Researcher: The target is a membrane-bound lysozyme-inhibitor of c-type lysozyme family protein from Burkholderiales.

Target sequence: MKASLISAACLAVAAPFATAQNKPATKPAAPAAEVTLVCEAVYLPARTTWTRTVGIAYDKKRVRAVQIDGVPVYTFAIQETMILTAVDNERIQIDTAAQTWSSDFRGQATAQGRCERQ

Starting antibody Fv, with each chain numbered sequentially: VH: QVQLVQSGAEVKKPGASVKVSCKAFGYNFIFNQIHWVRQAPGQGLEWVGWIYPVTGTTKYAQKFQGRVTMTRDTSISTAYMELSRLRSDDTAVYYCARGRKPYPGIKFDVWGQGTMVTVSS VL: DIQMTQSPSSVSASVGDRVTIACRASQDIYWYLNWYQQRPGKAPQLLIYAASTLKSGVPSRFSGSGSGTDFTLTINSLQPEDFATYYCQQTFDDPFTFGGGTKLEIK

This is the structural model for those sequences.
């Protein structure tokens, strides 16, 4: 072994399969304020009501992380006060200023709702 | 890893109450409903109700209304189901299950191991 | 309450066979239908939700179809580990009722 040759020294991480076989849900360790919206969404055509939750983490004034029903979403867009994202075939729009939820499941069901900041 | 672990088997007399616990691991407990489903020996599955831990809101099947109370302790990620005025036909395995969103509907994607409750007549 | 009727109540089949299980709702439930597998002595496990969407990790030999009132679970190329009881469940309106179950026996 060459005394300094760290070929593929990548294995310093040592047997990752022995320590963690799933990717842990890492919470952002940010000091930014975290906002939770609890939304009462009414779905059509069935007219069923579902409580949905939105977790928002900020870095200063920028949205850095979003959770839908406690699940991190890694693909989201911000347009002014709107958060646009999708989870499991549901396209979701949250207006953080108006505190509203709207969403569409494959064109088969649509939802509108009002959210309350916690 | 995501799992739900329930309290152990119970043997009760008619008229007593039972309280079953369901402890959640590996996910954010407060953002997902916990549903309770029971199964009498040799029989099918029967929905009892749900609790939404973030709000504490509950819904019970009408058959159990007035006899069941569902609660939670968010500090230990644990849900509870208490069934009172037990009868022999309440003998069943009681399961908790995570009601996972997103829409459409609710999917019970993680189940506890079940708690056998025996009511001797 | 929405009644869920499963048929048949039991079925015997050989490894490699194709098996179908029917579930009928007493009213239109759109696609709000789940399928579960329960092996003897174990808790149920989700197979399919929203009528036809396979839960992650479920073998592709399982499939679901239907909408409205009539739904079908299909197992292609039956395996020994598929010996179990299968339940449909509507999630359209509470109480979220289950079908009576279909016991699949391997012969």
């Amino acid at each position: 072994m060459k005394a300094s040759l760290i070929s593929a020294a990548c294995l310093a991480v040592a047997a990752p399969f022995a320590t963690a076989q799933n990717k842990p849900a890492t919470k952002p360790a940010a000091p930014a304020a975290e906002v939770t919206l609890v939304c009462e969404a009414v779905y059509l055509p069935a007219r069923t009501t579902w409580t949905r939750t939105v977790g928002i983490a900020y870095d200063k004034k920028r949205v850095r992380a979003v959770q839908i029903d406690g699940v991190p979403v890694y693909t989201f867009a911000i347009q002014e006060t709107m958060i646009l994202t999708a989870v499991d075939n549901e396209r979701i729009q949250i207006d953080t200023a108006a505190q509203t939820w709207s969403s569409d499941f494959r064109g088969q069901a649509t939802a509108q709702g009002r959210c309350e900041r916690q | 890893q995501v799992q739900l672990v329930q309290s152990g088997a119970e043997v009760k007399k008619p008229g007593a109450s039972v309280k079953v616990s369901c402890k959640a691991f590996g996910y954010n407990f407060i953002f997902n409903q916990i549903h309770w489903v029971r199964q009498a020996p040799g029989q099918g599955l029967e929905w009892v109700g749900w609790i939404y831990p973030v709000t504490g809101t509950t819904k019970y099947a009408q058959k159990f209304q007035g006899r069941v109370t569902m609660t939670r302790d968010t500090s230990i990620s644990t849900a509870y189901m208490e069934l009172s005025r037990l009868r022999s036909d309440d003998t069943a395995v009681y399961y908790c299950a995570r009601g996972r969103k997103p829409y459409p509907g609710i999917k019970f994607d993680v189940w506890g191991q079940g708690t056998m409750v025996t009511v001797s007549s | 309450d929405i009644q869920m009727t499963q048929s048949p109540s039991s079925v015997s089949a050989s490894v490699g066979d194709r098996v179908t299980i029917a579930c009928r709702a007493s009213q239109d439930i759109y696609w709000y239908l789940n399928w579960y597998q329960q092996r003897p002595g174990k808790a149920p496990q989700l197979l399919i939700y929203a009528a036809s969407t396979l839960k992650s990790g479920v073998p592709s030999r399982f499939s679901g179809s239907g909408s409205g009132t009539d739904f079908t679970l299909t197992i292609n190329s039956l395996q020994p580990e598929d010996f179990a009881t299968y339940y449909c469940q509507q999630t359209f309106d509470d109480p979220f009722t289950f079908g009576g179950g279909t016991k699949l026996e391997i012969k």

Modeller: All the structures and outcomes here are computed predictions, untested by experiment.

Researcher: What does heavy F31V + light Y30M do?

Modeller: The candidate ranks lower than the start. Heavy Phe31 in CDR-H1 rests against target Thr53, Asp69 and Gly70, and light Tyr30 in CDR-L1 against target Pro45. With both rings gone, the antibody cannot be placed reliably. Lost aromatic packing is a plausible cause, but the two effects cannot be separated.

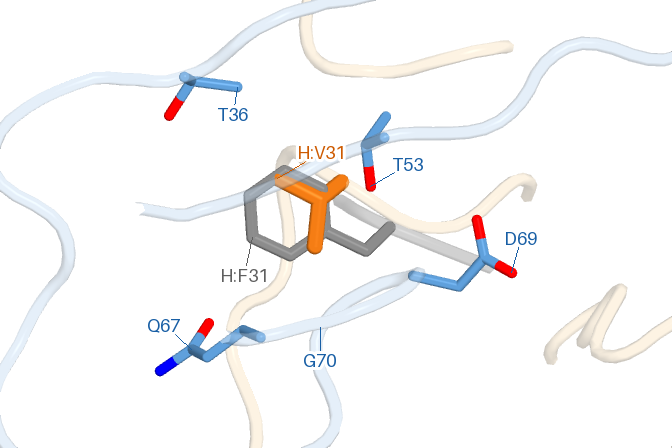
Heavy F31V near target Thr53, Asp69 and Gly70, with the old side chain gray, the new one orange and target residues blue. Throughout, dashed lines are the polar contacts of just the one model drawn; the text counts only contacts that most of the models share.

Researcher: How about light Y32D + F92W?

Modeller: That pair is expected to hurt. Light Tyr32 in CDR-L1 only grazes target Ala46 and Thr48, while light Phe92 in CDR-L3 lies against that same alanine. The new pose is uncertain, so the added charge, the larger ring or both could be responsible.

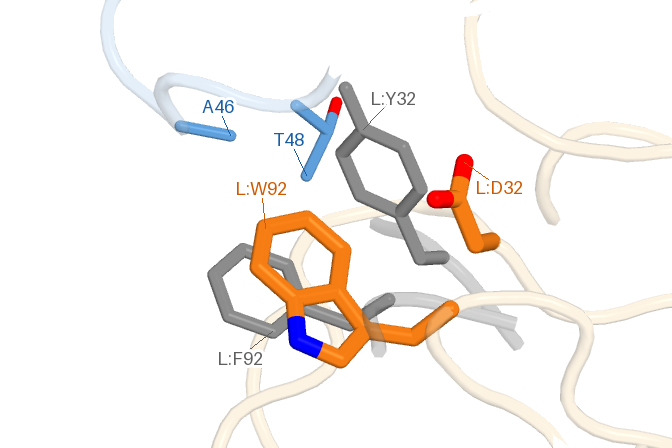
Light Y32D + F92W beside target Ala46 and Thr48.

Researcher: And light Y30S alone?

Modeller: It is less likely to bind, by the model, and no dependable pose emerges. Aromatic rings often stack well on proline, and serine is probably too small to cover target Pro45 as tyrosine does.

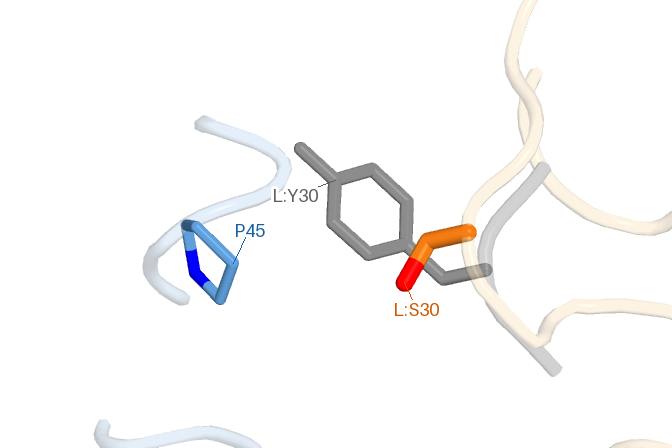
Light Y30S beside target Pro45.

Researcher: What happens with heavy F31Y?

Modeller: The modelled interaction gets stronger, and this becomes the parent sequence for the next mutation. Tyrosine keeps the contacts with target Thr53, Asp69 and Gly70, and its hydroxyl may suit that polar patch. The pose also shifts. In CDR-H3, heavy Lys101 gains a salt bridge to target Asp88, heavy Pro102 moves from that aspartate onto target Tyr43 and Trp50, and heavy Tyr103 leaves the tryptophan.

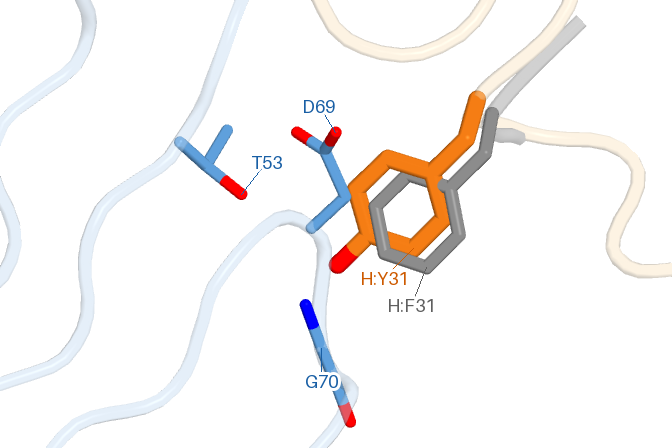
Heavy F31Y near target Thr53, Asp69 and Gly70, with the old binder laid onto the new pose.

Researcher: What about heavy Q33N + V54S?

Modeller: Together they are predicted to be damaging. Heavy Asn33 still meets target Trp50, as the glutamine does, but Ser54 in CDR-H2 loses valine's hold on target Thr51. Extra packing between heavy Lys101 and target Asp88 does not compensate. The missing valine contact may matter, though neither mutation is isolated.

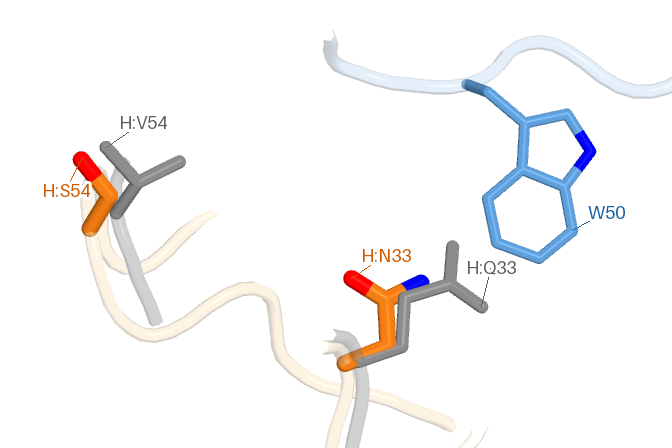
Heavy Q33N + V54S near target Trp50, with the old binder laid onto the new pose.

Researcher: How does heavy Y103D fare?

Modeller: It ranks about the same, so the parent sequence stays. Heavy Tyr103 touches target Tyr43, Glu90 and Phe105 and hydrogen-bonds to the glutamate, whereas aspartate keeps only the phenylalanine contact. Heavy Lys101 loses its salt bridge but settles against target Trp50 and Arg52, and heavy Pro102 reaches target Thr48. These gains may offset the losses.

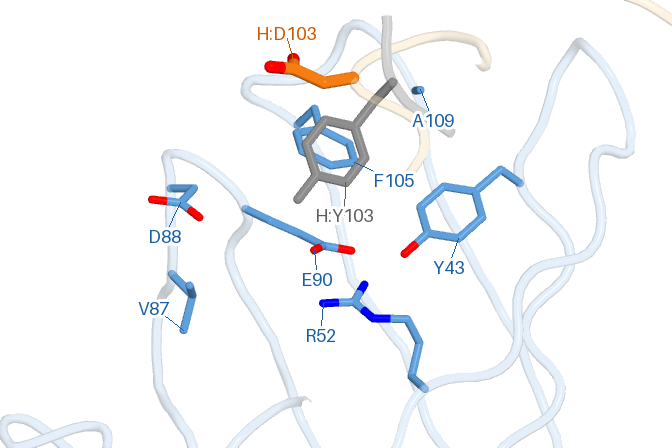
Heavy Y103D among target Tyr43, Asp88, Glu90 and Phe105.

Researcher: What does light Y32K do?

Modeller: The candidate is far less likely to bind, by the model. In the parent sequence, light Tyr32 now sits against target Pro45 and Ala46, and with lysine the complex has no reliable arrangement. A flexible, charged side chain is probably a poor cover for this small nonpolar patch.

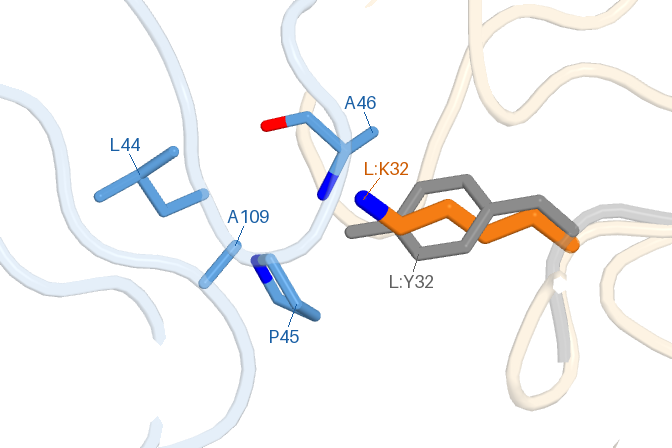
Light Y32K laid onto the earlier pose, near target Leu44, Pro45 and Ala46.

Researcher: And heavy Y31K + light F92V?

Modeller: This ranks far lower. It removes the heavy-chain ring lying on target Thr53, Asp69 and Gly70, along with the light-chain ring on target Pro45 and Ala46. Light Phe92 also makes a backbone-to-backbone hydrogen bond with target Arg47. Valine could keep such a bond in principle, but the pose is too uncertain to tell, and either mutation could drive the drop.

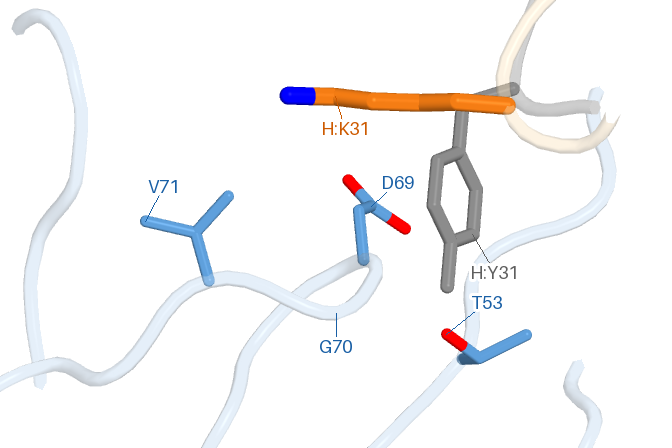
Heavy Y31K near target Thr53, Asp69, Gly70 and Val71.

Researcher: What about light Y32N?

Modeller: It is predicted to be very damaging, and the antibody again lacks a trustworthy placement. Asparagine is neutral, so charge cannot be the whole problem at this position. Losing the broad ring over target Pro45 and Ala46 is the likelier common cause.

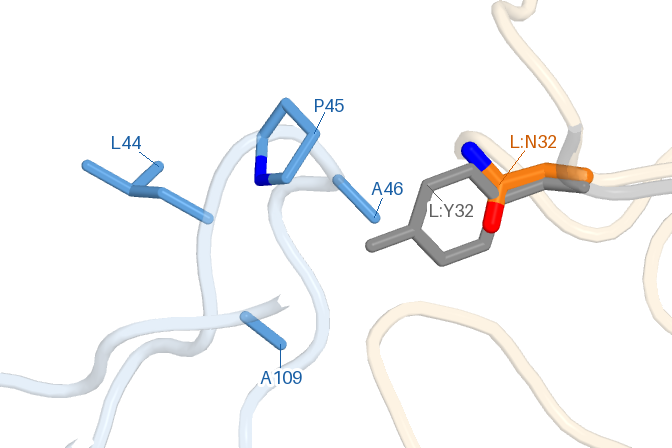
Light Y32N laid onto the earlier pose, near target Leu44, Pro45 and Ala46.

Researcher: How does heavy Y52Q compare?

Modeller: It is expected to help, and it joins the parent sequence. Heavy Tyr52 in CDR-H2 contacts target Trp50 and Thr51, hydrogen-bonding to the former and to the backbone of the latter. Glutamine keeps only the packing against the threonine, while heavy Gln33 gains a hydrogen bond to the backbone of target Thr49. A slimmer residue may let its neighbour approach this strand, though the contacts do not fully explain the gain.

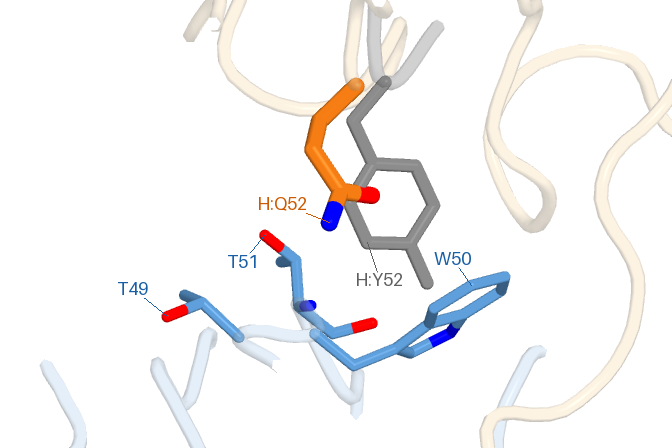
Heavy Y52Q beside target Thr49, Trp50 and Thr51.

Researcher: And heavy K101R?

Modeller: It is predicted to be tolerated, with no clear change, so lysine stays. Both residues form a salt bridge with target Asp88, which suggests that either positive group can serve here.

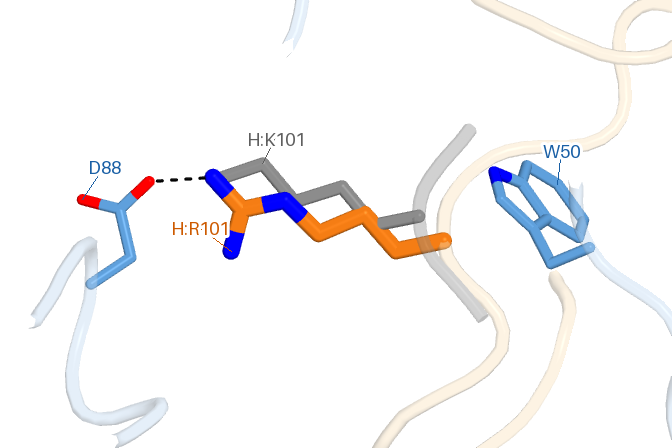
Heavy K101R near target Trp50 and Asp88.

Researcher: What happens with heavy I106W?

Modeller: The modelled interaction gets weaker. Heavy Ile106 in CDR-H3 lies against target Thr48 and Trp50. Tryptophan keeps both contacts and adds a hydrogen bond to the threonine, so the contacts do not account for the decline. Its bulk may be hard to accommodate.

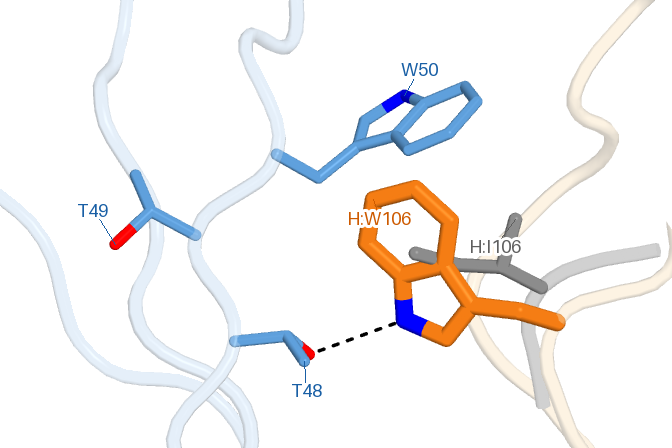
Heavy I106W beside target Thr48, Thr49 and Trp50.

Researcher: How about light Y32T?

Modeller: That is expected to hurt badly. Threonine gives up target Pro45 and Ala46 and finds no lasting contact of its own. The pose shifts, bringing heavy Lys101 against target Arg52. As with the other replacements here, tyrosine's reach and flat surface seem to be what is missing.

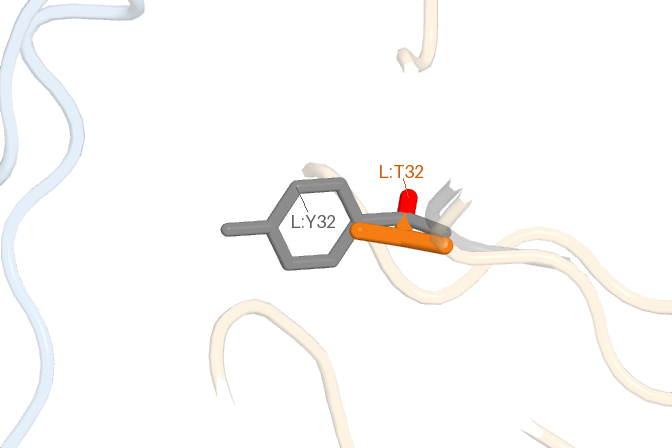
Light Y32T, with the old binder laid onto the new pose and no target residue close enough to draw.

Researcher: What does heavy P102W do?

Modeller: The modelled interaction gets much weaker. Proline fits against target Tyr43 and Trp50, whereas tryptophan lies on target Asp88. Heavy Lys101 loses its salt bridge there, and heavy Gln33 loses its bond to the target backbone. Heavy Gln52 gains a hydrogen bond to target Thr51 and heavy Lys101 meets target Trp50, but these fall short. The compact, rigid proline probably helps shape the loop.

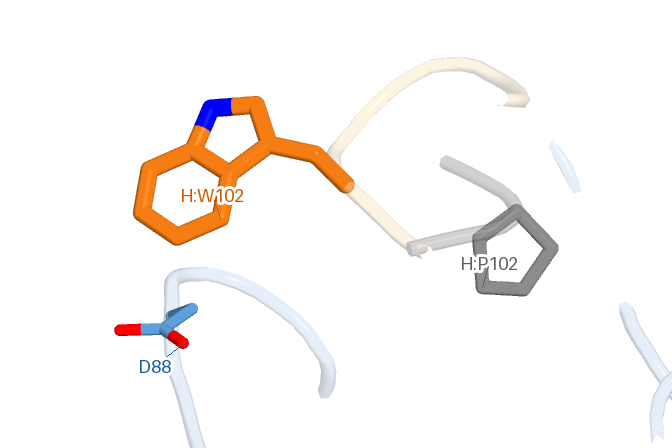
Heavy P102W near target Asp88, with the old binder laid onto the new pose.

Researcher: And heavy G99A?

Modeller: It is predicted to be advantageous and is carried forward. Heavy Gly99 in CDR-H3 scarcely reaches target Trp50, while alanine packs against it, plausibly filling a small gap with its methyl group. Heavy Thr55 also comes into contact with target Thr51.

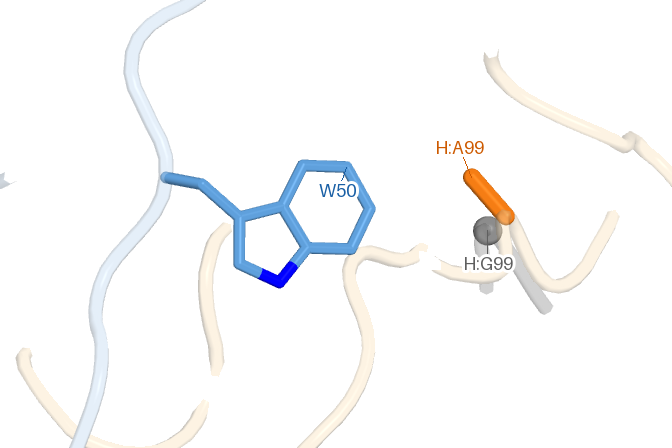
Heavy G99A beside target Trp50.

Researcher: What about heavy T55K + Y103D?

Modeller: The candidate ranks higher, and both mutations are kept. In CDR-H2, heavy Lys55 trades threonine's contact with target Thr51 for packing on target Val38 and salt bridges to Glu40 and Glu116. Heavy Asp103 keeps target Phe105, loses Tyr43 and Glu90, and sits near the like charge of target Asp88.

Elsewhere, heavy Gln52 gains contact with target Trp50 and a hydrogen bond to the Thr51 backbone, heavy Pro104 reaches target Ala109, and light Trp31 and Tyr32 let go of target Pro45. Since Y103D alone is neutral on an earlier parent sequence, the new salt bridges are a plausible explanation, but T55K never appears by itself.

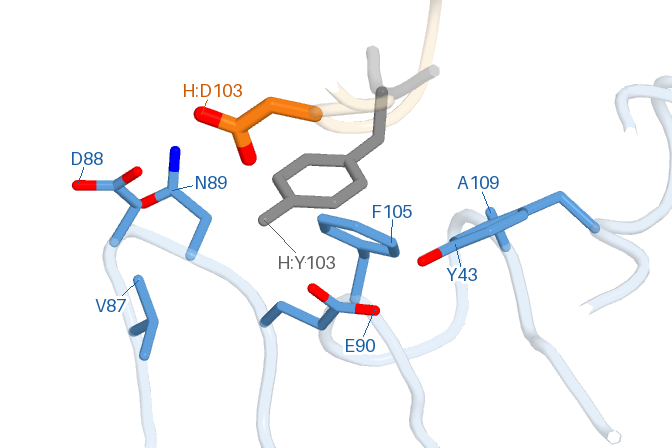
Heavy Y103D among target Tyr43, Asp88, Glu90 and Phe105.

Researcher: Which candidate is best overall?

Modeller: The one carrying heavy F31Y + Y52Q + T55K + G99A + Y103D, with the light chain unchanged. It ranks far higher than the start, and its interface is predicted with confidence.

Final sequence: VH: QVQLVQSGAEVKKPGASVKVSCKAFGYNFIYNQIHWVRQAPGQGLEWVGWIQPVKGTTKYAQKFQGRVTMTRDTSISTAYMELSRLRSDDTAVYYCARARKPDPGIKFDVWGQGTMVTVSS VL: DIQMTQSPSSVSASVGDRVTIACRASQDIYWYLNWYQQRPGKAPQLLIYAASTLKSGVPSRFSGSGSGTDFTLTINSLQPEDFATYYCQQTFDDPFTFGGGTKLEIK

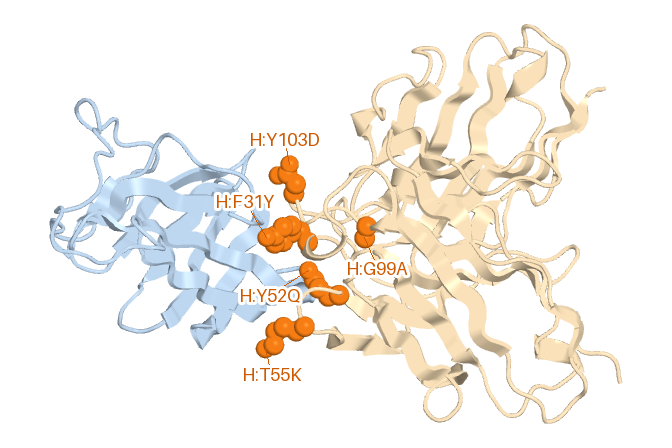
The whole final complex, with the target pale blue, the binder pale orange and side chains that differ from the start as orange spheres.

Researcher: So what does this target want from a binder?

Modeller: The predictions favor compact nonpolar residues around target Trp50, namely heavy Ala99, Pro102 and Ile106, with heavy Gln33 and Gln52 hydrogen-bonding to the backbone on either side of it. They favor tyrosine at heavy 31, over target Thr53, Asp69 and Gly70, and aromatic rings at light 30 and 32, and possibly 92, over target Pro45 and Ala46.

Complementary charges complete the modelled interface: heavy Lys55 with target Glu40 and Glu116, lysine or arginine at heavy 101 with target Asp88, and light Asp93 with target Arg47. Heavy 103 accepts tyrosine or aspartate. The predictions argue against tryptophan at heavy 102 or 106, and against trading the light-chain tyrosines for small polar or charged residues, above all at light 32.